Student: The target is a phosphoglycerate mutase family protein from Actinomycetes, with this sequence: MELLLIRHARPHHIVDPSGADPALDPDGQEQAQLLAKALRGGRHGEIHRLVSSPMRRARQTAEFVRSTLSLPVEFDDRIAELDRGWTTYGVNLDAYPTRSLLFHDMNSGRLGENTFDPDAFRERAVAGVEDIVTAADDDSRVAVVCHGGVINAYLAHILGTDRLFFTFPTYTSVTRVHAHGDELRELLSVNEADHLR

The starting nanobody, numbered sequentially along its chain, is: QVQLVESGGGLVQAGGSLRLSCAASGFTLRDYYMHWYRQAPGKEREWVAAISGGDPKIHYADSVKGRFTISRDNAKNTVYLQMNSLKPEDTAVYYCNVSDDPNGIFGWYYWGQGTQVTVSA

The two are predicted to dock like this:
Amino acid sequence: MELLLIRHARPHHIVDPSGADPALDPDGQEQAQLLAKALRGGRHGEIHRLVSSPMRRARQTAEFVRSTLSLPVEFDDRIAELDRGWTTYGVNLDAYPTRSLLFHDMNSGRLGENTFDPDAFRERAVAGVEDIVTAADDDSRVAVVCHGGVINAYLAHILGTDRLFFTFPTYTSVTRVHAHGDELRELLSVNEADHLR
Amino acid sequence: QVQLVESGGGLVQAGGSLRLSCAASGFTLRDYYMHWYRQAPGKEREWVAAISGGDPKIHYADSVKGRFTISRDNAKNTVYLQMNSLKPEDTAVYYCNVSDDPNGIFGWYYWGQGTQVTVSA
């Protein structure tokens, strides 16, 4: 089977004391439409299943794909991002003057004022994605709308690296993995975003 | 240190105009996504307009399209919101927001302190 790991489109960057779960901003809506158009007519062939994180930014991205491809959306809580329940989307501009500091904090289970368990997040994300892969028919292609952290966790797993966070997928990017039965996960590409040009 | 300072708010009669300014310091706004948001008393903060970095993309909320114009002056490191044909429902505190290029798992952001706009009948 072929797995397409898709990062959600651009959401509003908000602070909400009751819990930030932002909608797509207008640029994000345009990105999601371009993604949906590319998947309909893209080089990947037919998409047989569409799975999404339940978070609003992922649900709204998946809705553009659903409406364009006429596929039902299935939801999986295990592919939700590490920031579920946090009061912010995004980090304060002053908090991370370099990307090295950002990666160091995230790999240590910190992001701004928030903390998380990196091992628990990786285990949850990998289990969610692997269940999608193992449930799929051998000739099927599954699009999974999720998050940068989930994509990092799954790639770290198939590459066998302890570095949980090592890349920043762009909004609506497509990362492709070919699953050969239960043993081989072949990484075909990372961070495809040509549909935004 | 990063700062966003909004100015140009005030009291204006319906049908009038105001121009809001958002002066940035501590970074060069040319490469960043800049937004205007507003919040009326007792309501959620709502998005108004956006201008992207580089060769800009510009977006407006439906409620302000055709009346408001966002623009950027890179030499002054300032974003503007020209508000024409103002209505009482435009009354709010207006906030400037900057966010980084979406290269990361989470973008960077900063909020200004806001400027009050009051539109009387």

Tutor: All structures and binding effects here are computed predictions, not measurements.

Student: What does the replacement S52N do in CDR2?

Tutor: It is predicted to be helpful. The binder's Ser52 has no stable partner, whereas Asn52 hydrogen-bonds to target Asp27, and binder Tyr33 gives up its own bond to that residue. The longer amide probably reaches the carboxylate more easily than serine's hydroxyl. This candidate becomes the incumbent, the design to build on and beat.

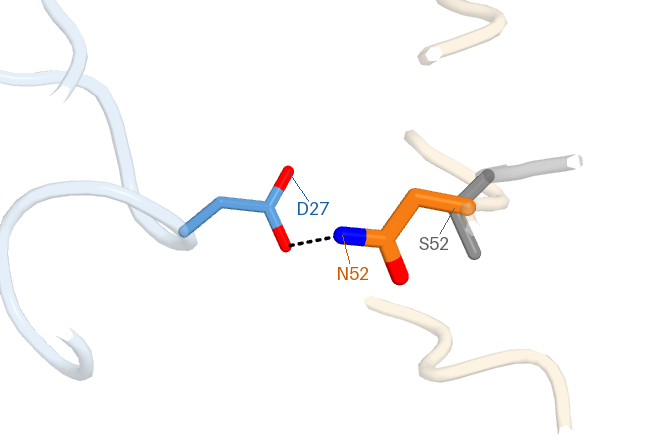
S52N is shown beside target Asp27, with the old side chain gray, the new one orange and the target blue. These views use one predicted model apiece and draw its polar contacts as dashes; the text follows the consensus of the predictions, so the two can differ.

Student: What about P102Q with W108G, in CDR3?

Tutor: Predicted affinity rises sharply, and both are kept. Binder Pro102 only grazes target Thr170, while Gln102 makes a backbone hydrogen bond with target Arg99. Binder Trp108 rests against target Val91, Leu93 and Tyr96; Gly108 makes little contact, but binder Tyr32 now meets Leu93. Removing the bulky ring may let the loops settle, though either replacement could drive the gain.

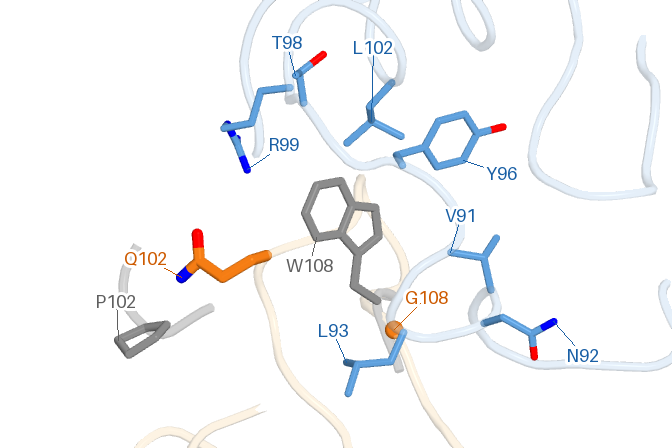
W108G and P102Q appear with target Val91, Leu93, Tyr96 and Arg99.

Student: How does Y33H fare in CDR1?

Tutor: It is predicted to be very harmful, so Tyr33 stays. The tyrosine lies against target Arg10 and Asp27; histidine still meets Arg10 and adds a hydrogen bond to Asp27. However, binder Val2 and Tyr32 lose target Leu93, suggesting that the larger ring helps seat the nanobody.

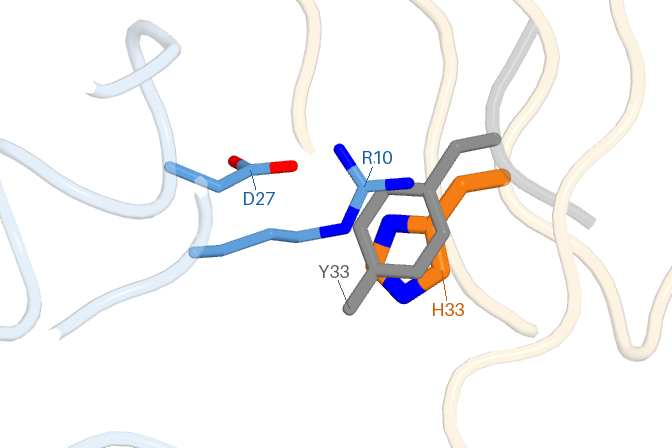
Y33H is drawn with target Arg10 and Asp27.

Student: And F27L together with G108T?

Tutor: The pair is predicted to diminish binding greatly and is dropped. In CDR1, Phe27 leans on target Leu93, while Leu27 has no lasting contact. Binder Thr108 meets Leu93 more fully than glycine does, but binder Tyr32 loses it. Either the missing aromatic ring or crowding at 108 could be responsible.

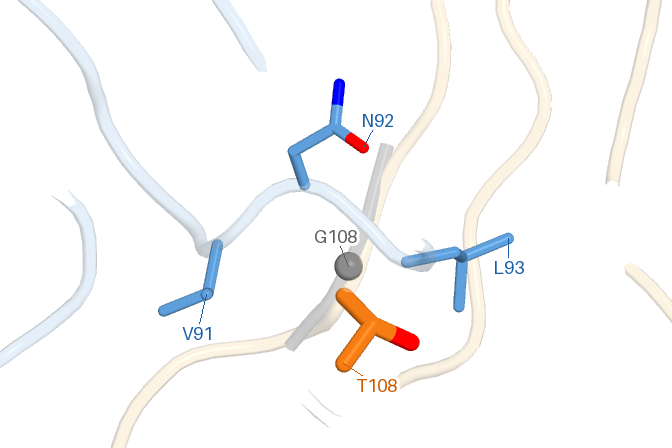
G108T is shown near target Val91, Asn92 and Leu93.

Student: What happens with N103S and G104S in CDR3?

Tutor: They are predicted to be beneficial and join the incumbent. Like the asparagine before it, binder Ser103 only brushes target Val91, Leu93, Tyr96 and Leu102. Binder Gly104 skims target Leu102 and Phe168, whereas Ser104 nestles against target Val91 and Leu111. Filling a small gap is a plausible explanation, although this candidate cannot separate the two effects.

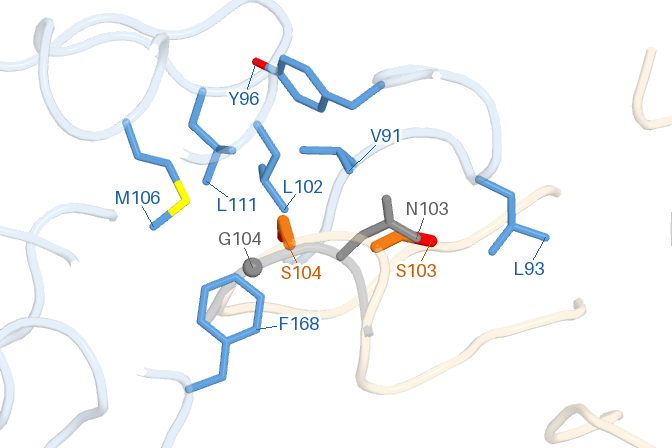
N103S and G104S appear among target Val91, Leu93, Leu102 and Leu111.

Student: Suppose the new serine at 103 changes again, through S103W?

Tutor: Predicted affinity falls steeply, and serine is retained. Tryptophan turns light contacts into firmer ones with target Leu93, Thr98 and Arg99. Meanwhile, binder Tyr32 and Asp100 lose Leu93, and binder Ser99 no longer rests on target His13. Accommodating the ring seems to disturb the surrounding fit.

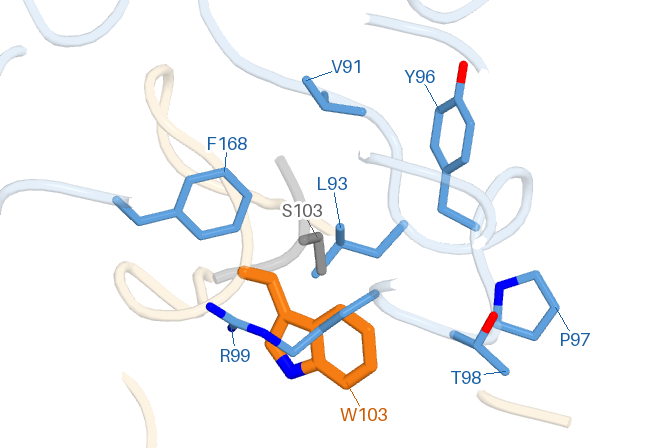
S103W is drawn with target Leu93, Thr98 and Arg99.

Student: What comes of combining Y33G with S104G?

Tutor: This candidate is predicted to be strongly deleterious and is set aside. Without its ring, binder position 33 loses target Arg10 and Asp27. Returning position 104 to glycine trades the fit against target Val91 and Leu111 for faint contacts elsewhere. Both replacements remove contact surface, so both may contribute.

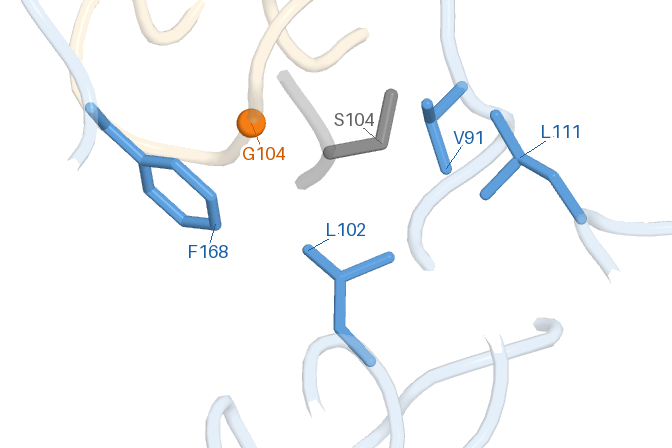
S104G is shown with target Val91, Leu102, Leu111 and Phe168.

Student: How about I105L and Y110F in CDR3?

Tutor: Together they are predicted to be neutral, leaving the incumbent in place. Like isoleucine, binder Leu105 sits against target Met106, Gly148, Phe165 and Phe168 and makes a backbone hydrogen bond with target Arg7. This largely hydrophobic pocket apparently accepts either isomer. Binder Phe110 engages target Leu93 more than Tyr110 does, with no evident net benefit.

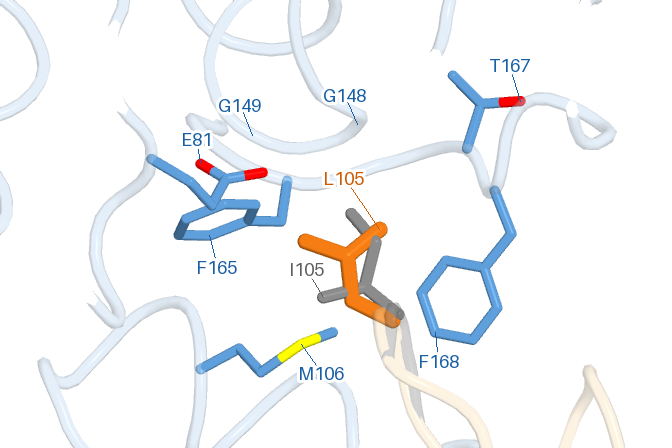
I105L appears amid target Met106, Gly148, Phe165 and Phe168.

Student: In the same loop, what do D100G and Q102R do?

Tutor: They are predicted to diminish binding substantially, and neither is adopted. Binder Asp100 touches target Leu93, a contact glycine loses. Binder Arg102 preserves glutamine's backbone hydrogen bond with target Arg99 but brings a positive charge toward that arginine. The salt bridge from binder Asp101 to target Arg10 also disappears. A looser loop or charge repulsion might be the cause.

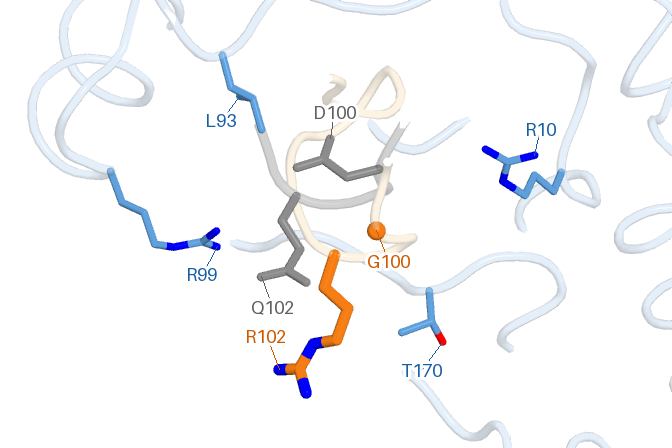
Q102R and D100G are drawn with target Arg10, Leu93, Arg99 and Thr170.

Student: What is the prediction for S103D?

Tutor: It is predicted to be very harmful, so Ser103 remains. Where serine makes only glancing contacts, aspartate lies against target Leu93 and forms a salt bridge with target Arg99. Yet binder Tyr32 and Asp100 lose Leu93, as they do with tryptophan here. Perhaps engaging Arg99 from this position pulls the loop out of place; a charge beside hydrophobic residues may add to the cost.

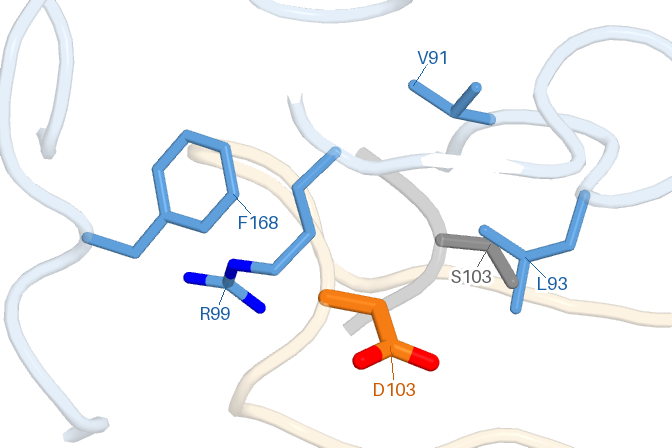
S103D is shown beside target Val91, Leu93, Arg99 and Phe168.

Student: And Y32W in CDR1 with G107A in CDR3?

Tutor: Predicted affinity falls a long way, and the incumbent stands. Despite its size, binder Trp32 makes less contact with target Leu93 than tyrosine does. Binder Ala107 keeps glycine's main-chain hydrogen bond to target Val91, but binder Asp100 loses Leu93. The larger ring or the added methyl may be hard to accommodate.

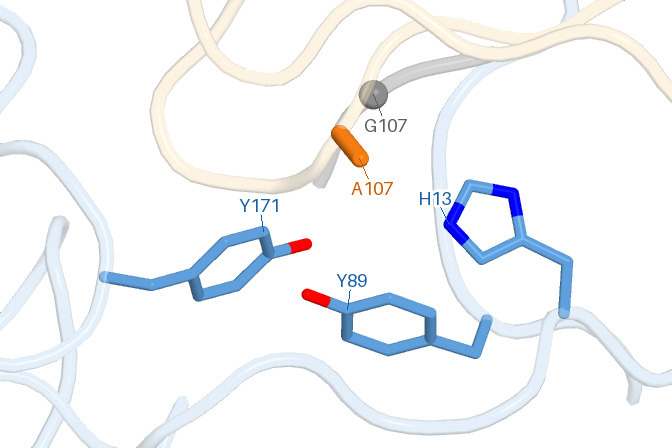
G107A appears with target His13, Tyr89 and Tyr171.

Student: How does H59N in CDR2 fare alongside D100I?

Tutor: The combination is predicted to be highly deleterious and is discarded. Binder Asn59 keeps histidine's contact with target Pro26 but loses the hydrogen bond to target Asp27. Binder Ile100 meets target Leu93, as aspartate already does. In the framework, Tyr37 also loses its hydrogen bond to target His12. These polar losses may matter, but neither replacement can be singled out.

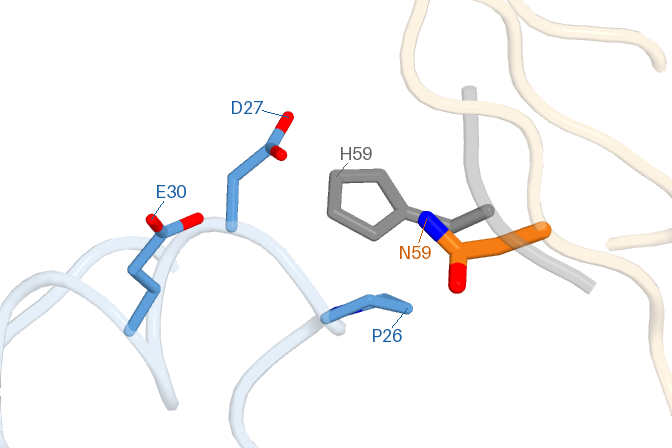
H59N is drawn near target Pro26, Asp27 and Glu30.

Student: What about Y33D with D101A?

Tutor: This candidate is predicted to be severely harmful and goes no further. It yields no reliable model of the complex, so its contacts are unknown. In the incumbent, Tyr33 lies against target Arg10 and Asp27, and binder Asp101 pairs with Arg10. Alanine cannot form that salt bridge, and aspartate at 33 might repel Asp27.

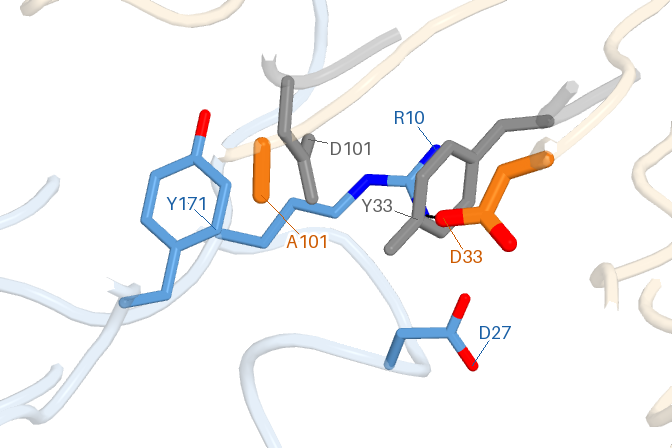
D101A and Y33D are shown with target Arg10, Asp27 and Tyr171.

Student: What does G108L do on its own?

Tutor: It is predicted to diminish binding greatly, so glycine stays. Leucine presses against target Val91 and Leu93, which glycine hardly reaches. In exchange, binder Asp100 loses Leu93, binder Ser104 loses Val91, and binder Asp101 loses its salt bridge. Together with the tryptophan and threonine variants, this suggests that a side chain here displaces more useful contacts.

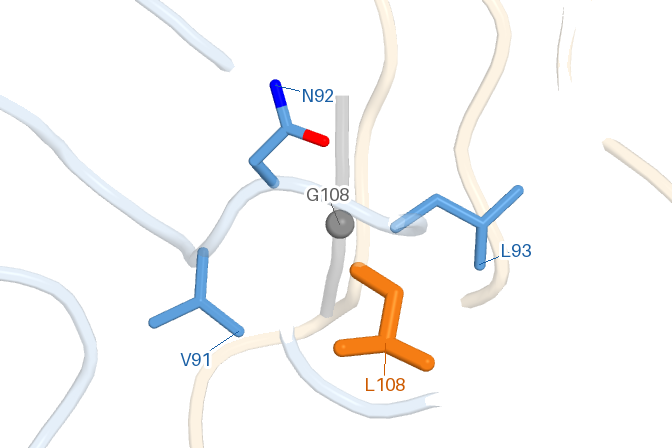
G108L appears beside target Val91, Asn92 and Leu93.

Student: And D101G alone?

Tutor: Predicted affinity falls sharply, and the incumbent is unchanged. Binder Asp101 forms a salt bridge with target Arg10 and rests against target Tyr171; glycine scarcely reaches either. Binder Tyr32 and Asp100 also lose target Leu93. The aspartate probably provides both charge pairing and an anchor for CDR3.

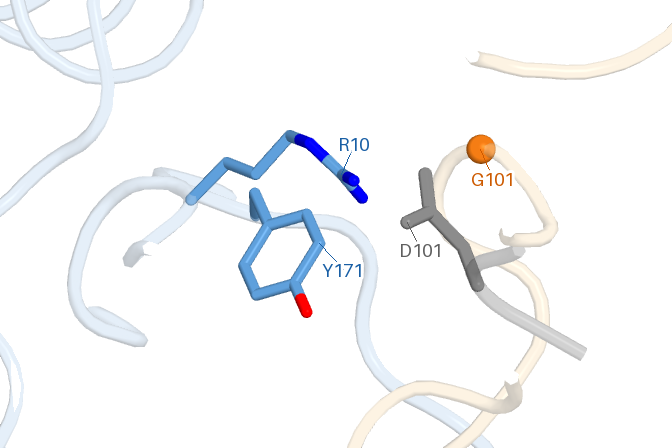
D101G is drawn with target Arg10 and Tyr171.

Student: Which design comes out best overall?

Tutor: The one carrying S52N, P102Q, N103S, G104S and W108G. It is predicted to bind far better than the starting nanobody, and its interface is modelled with confidence. Its sequence is: QVQLVESGGGLVQAGGSLRLSCAASGFTLRDYYMHWYRQAPGKEREWVAAINGGDPKIHYADSVKGRFTISRDNAKNTVYLQMNSLKPEDTAVYYCNVSDDQSSIFGGYYWGQGTQVTVSA

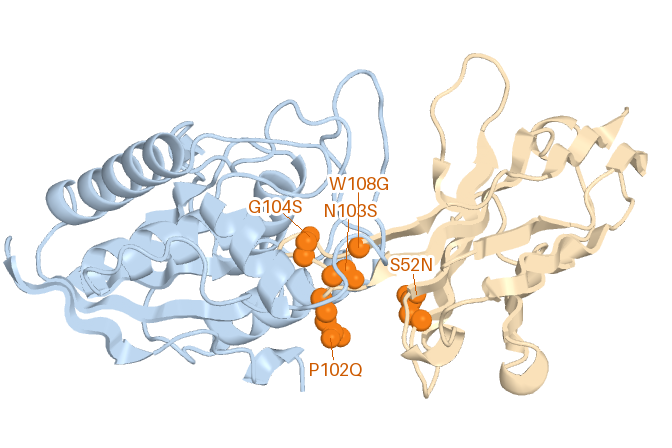
The whole final complex shows the target in pale blue and the binder in pale orange, with side chains that differ from the start as orange spheres.

Student: So what does this target want from a binder?

Tutor: The predictions favor a CDR3 with hydrophobic anchors and small residues between them. Binder position 105 suits isoleucine, and apparently leucine, in the pocket around target Met106, Phe165 and Phe168. Binder Phe106 and Tyr109 supply broad aromatic contact, while the backbones of binder Gly107 and Tyr109 pair with that of target Val91. Glycine is favored at binder position 108, as are serines at 103 and 104.

On the polar side, the predictions favor an acid at binder position 101 facing target Arg10, tyrosine at 33 against target Arg10 and Asp27, and hydrogen-bonding partners for Asp27 at binder positions 52 and 59. Framework Tyr37 and Trp47 add contacts with target His12.

They disfavor bulk at binder position 108, tryptophan or aspartate at 103, and giving up Tyr33 or Asp101. Many poorer candidates also lose the contact between binder Tyr32 and target Leu93, so a new hydrogen bond or salt bridge is best judged alongside what the rest of the interface gives up.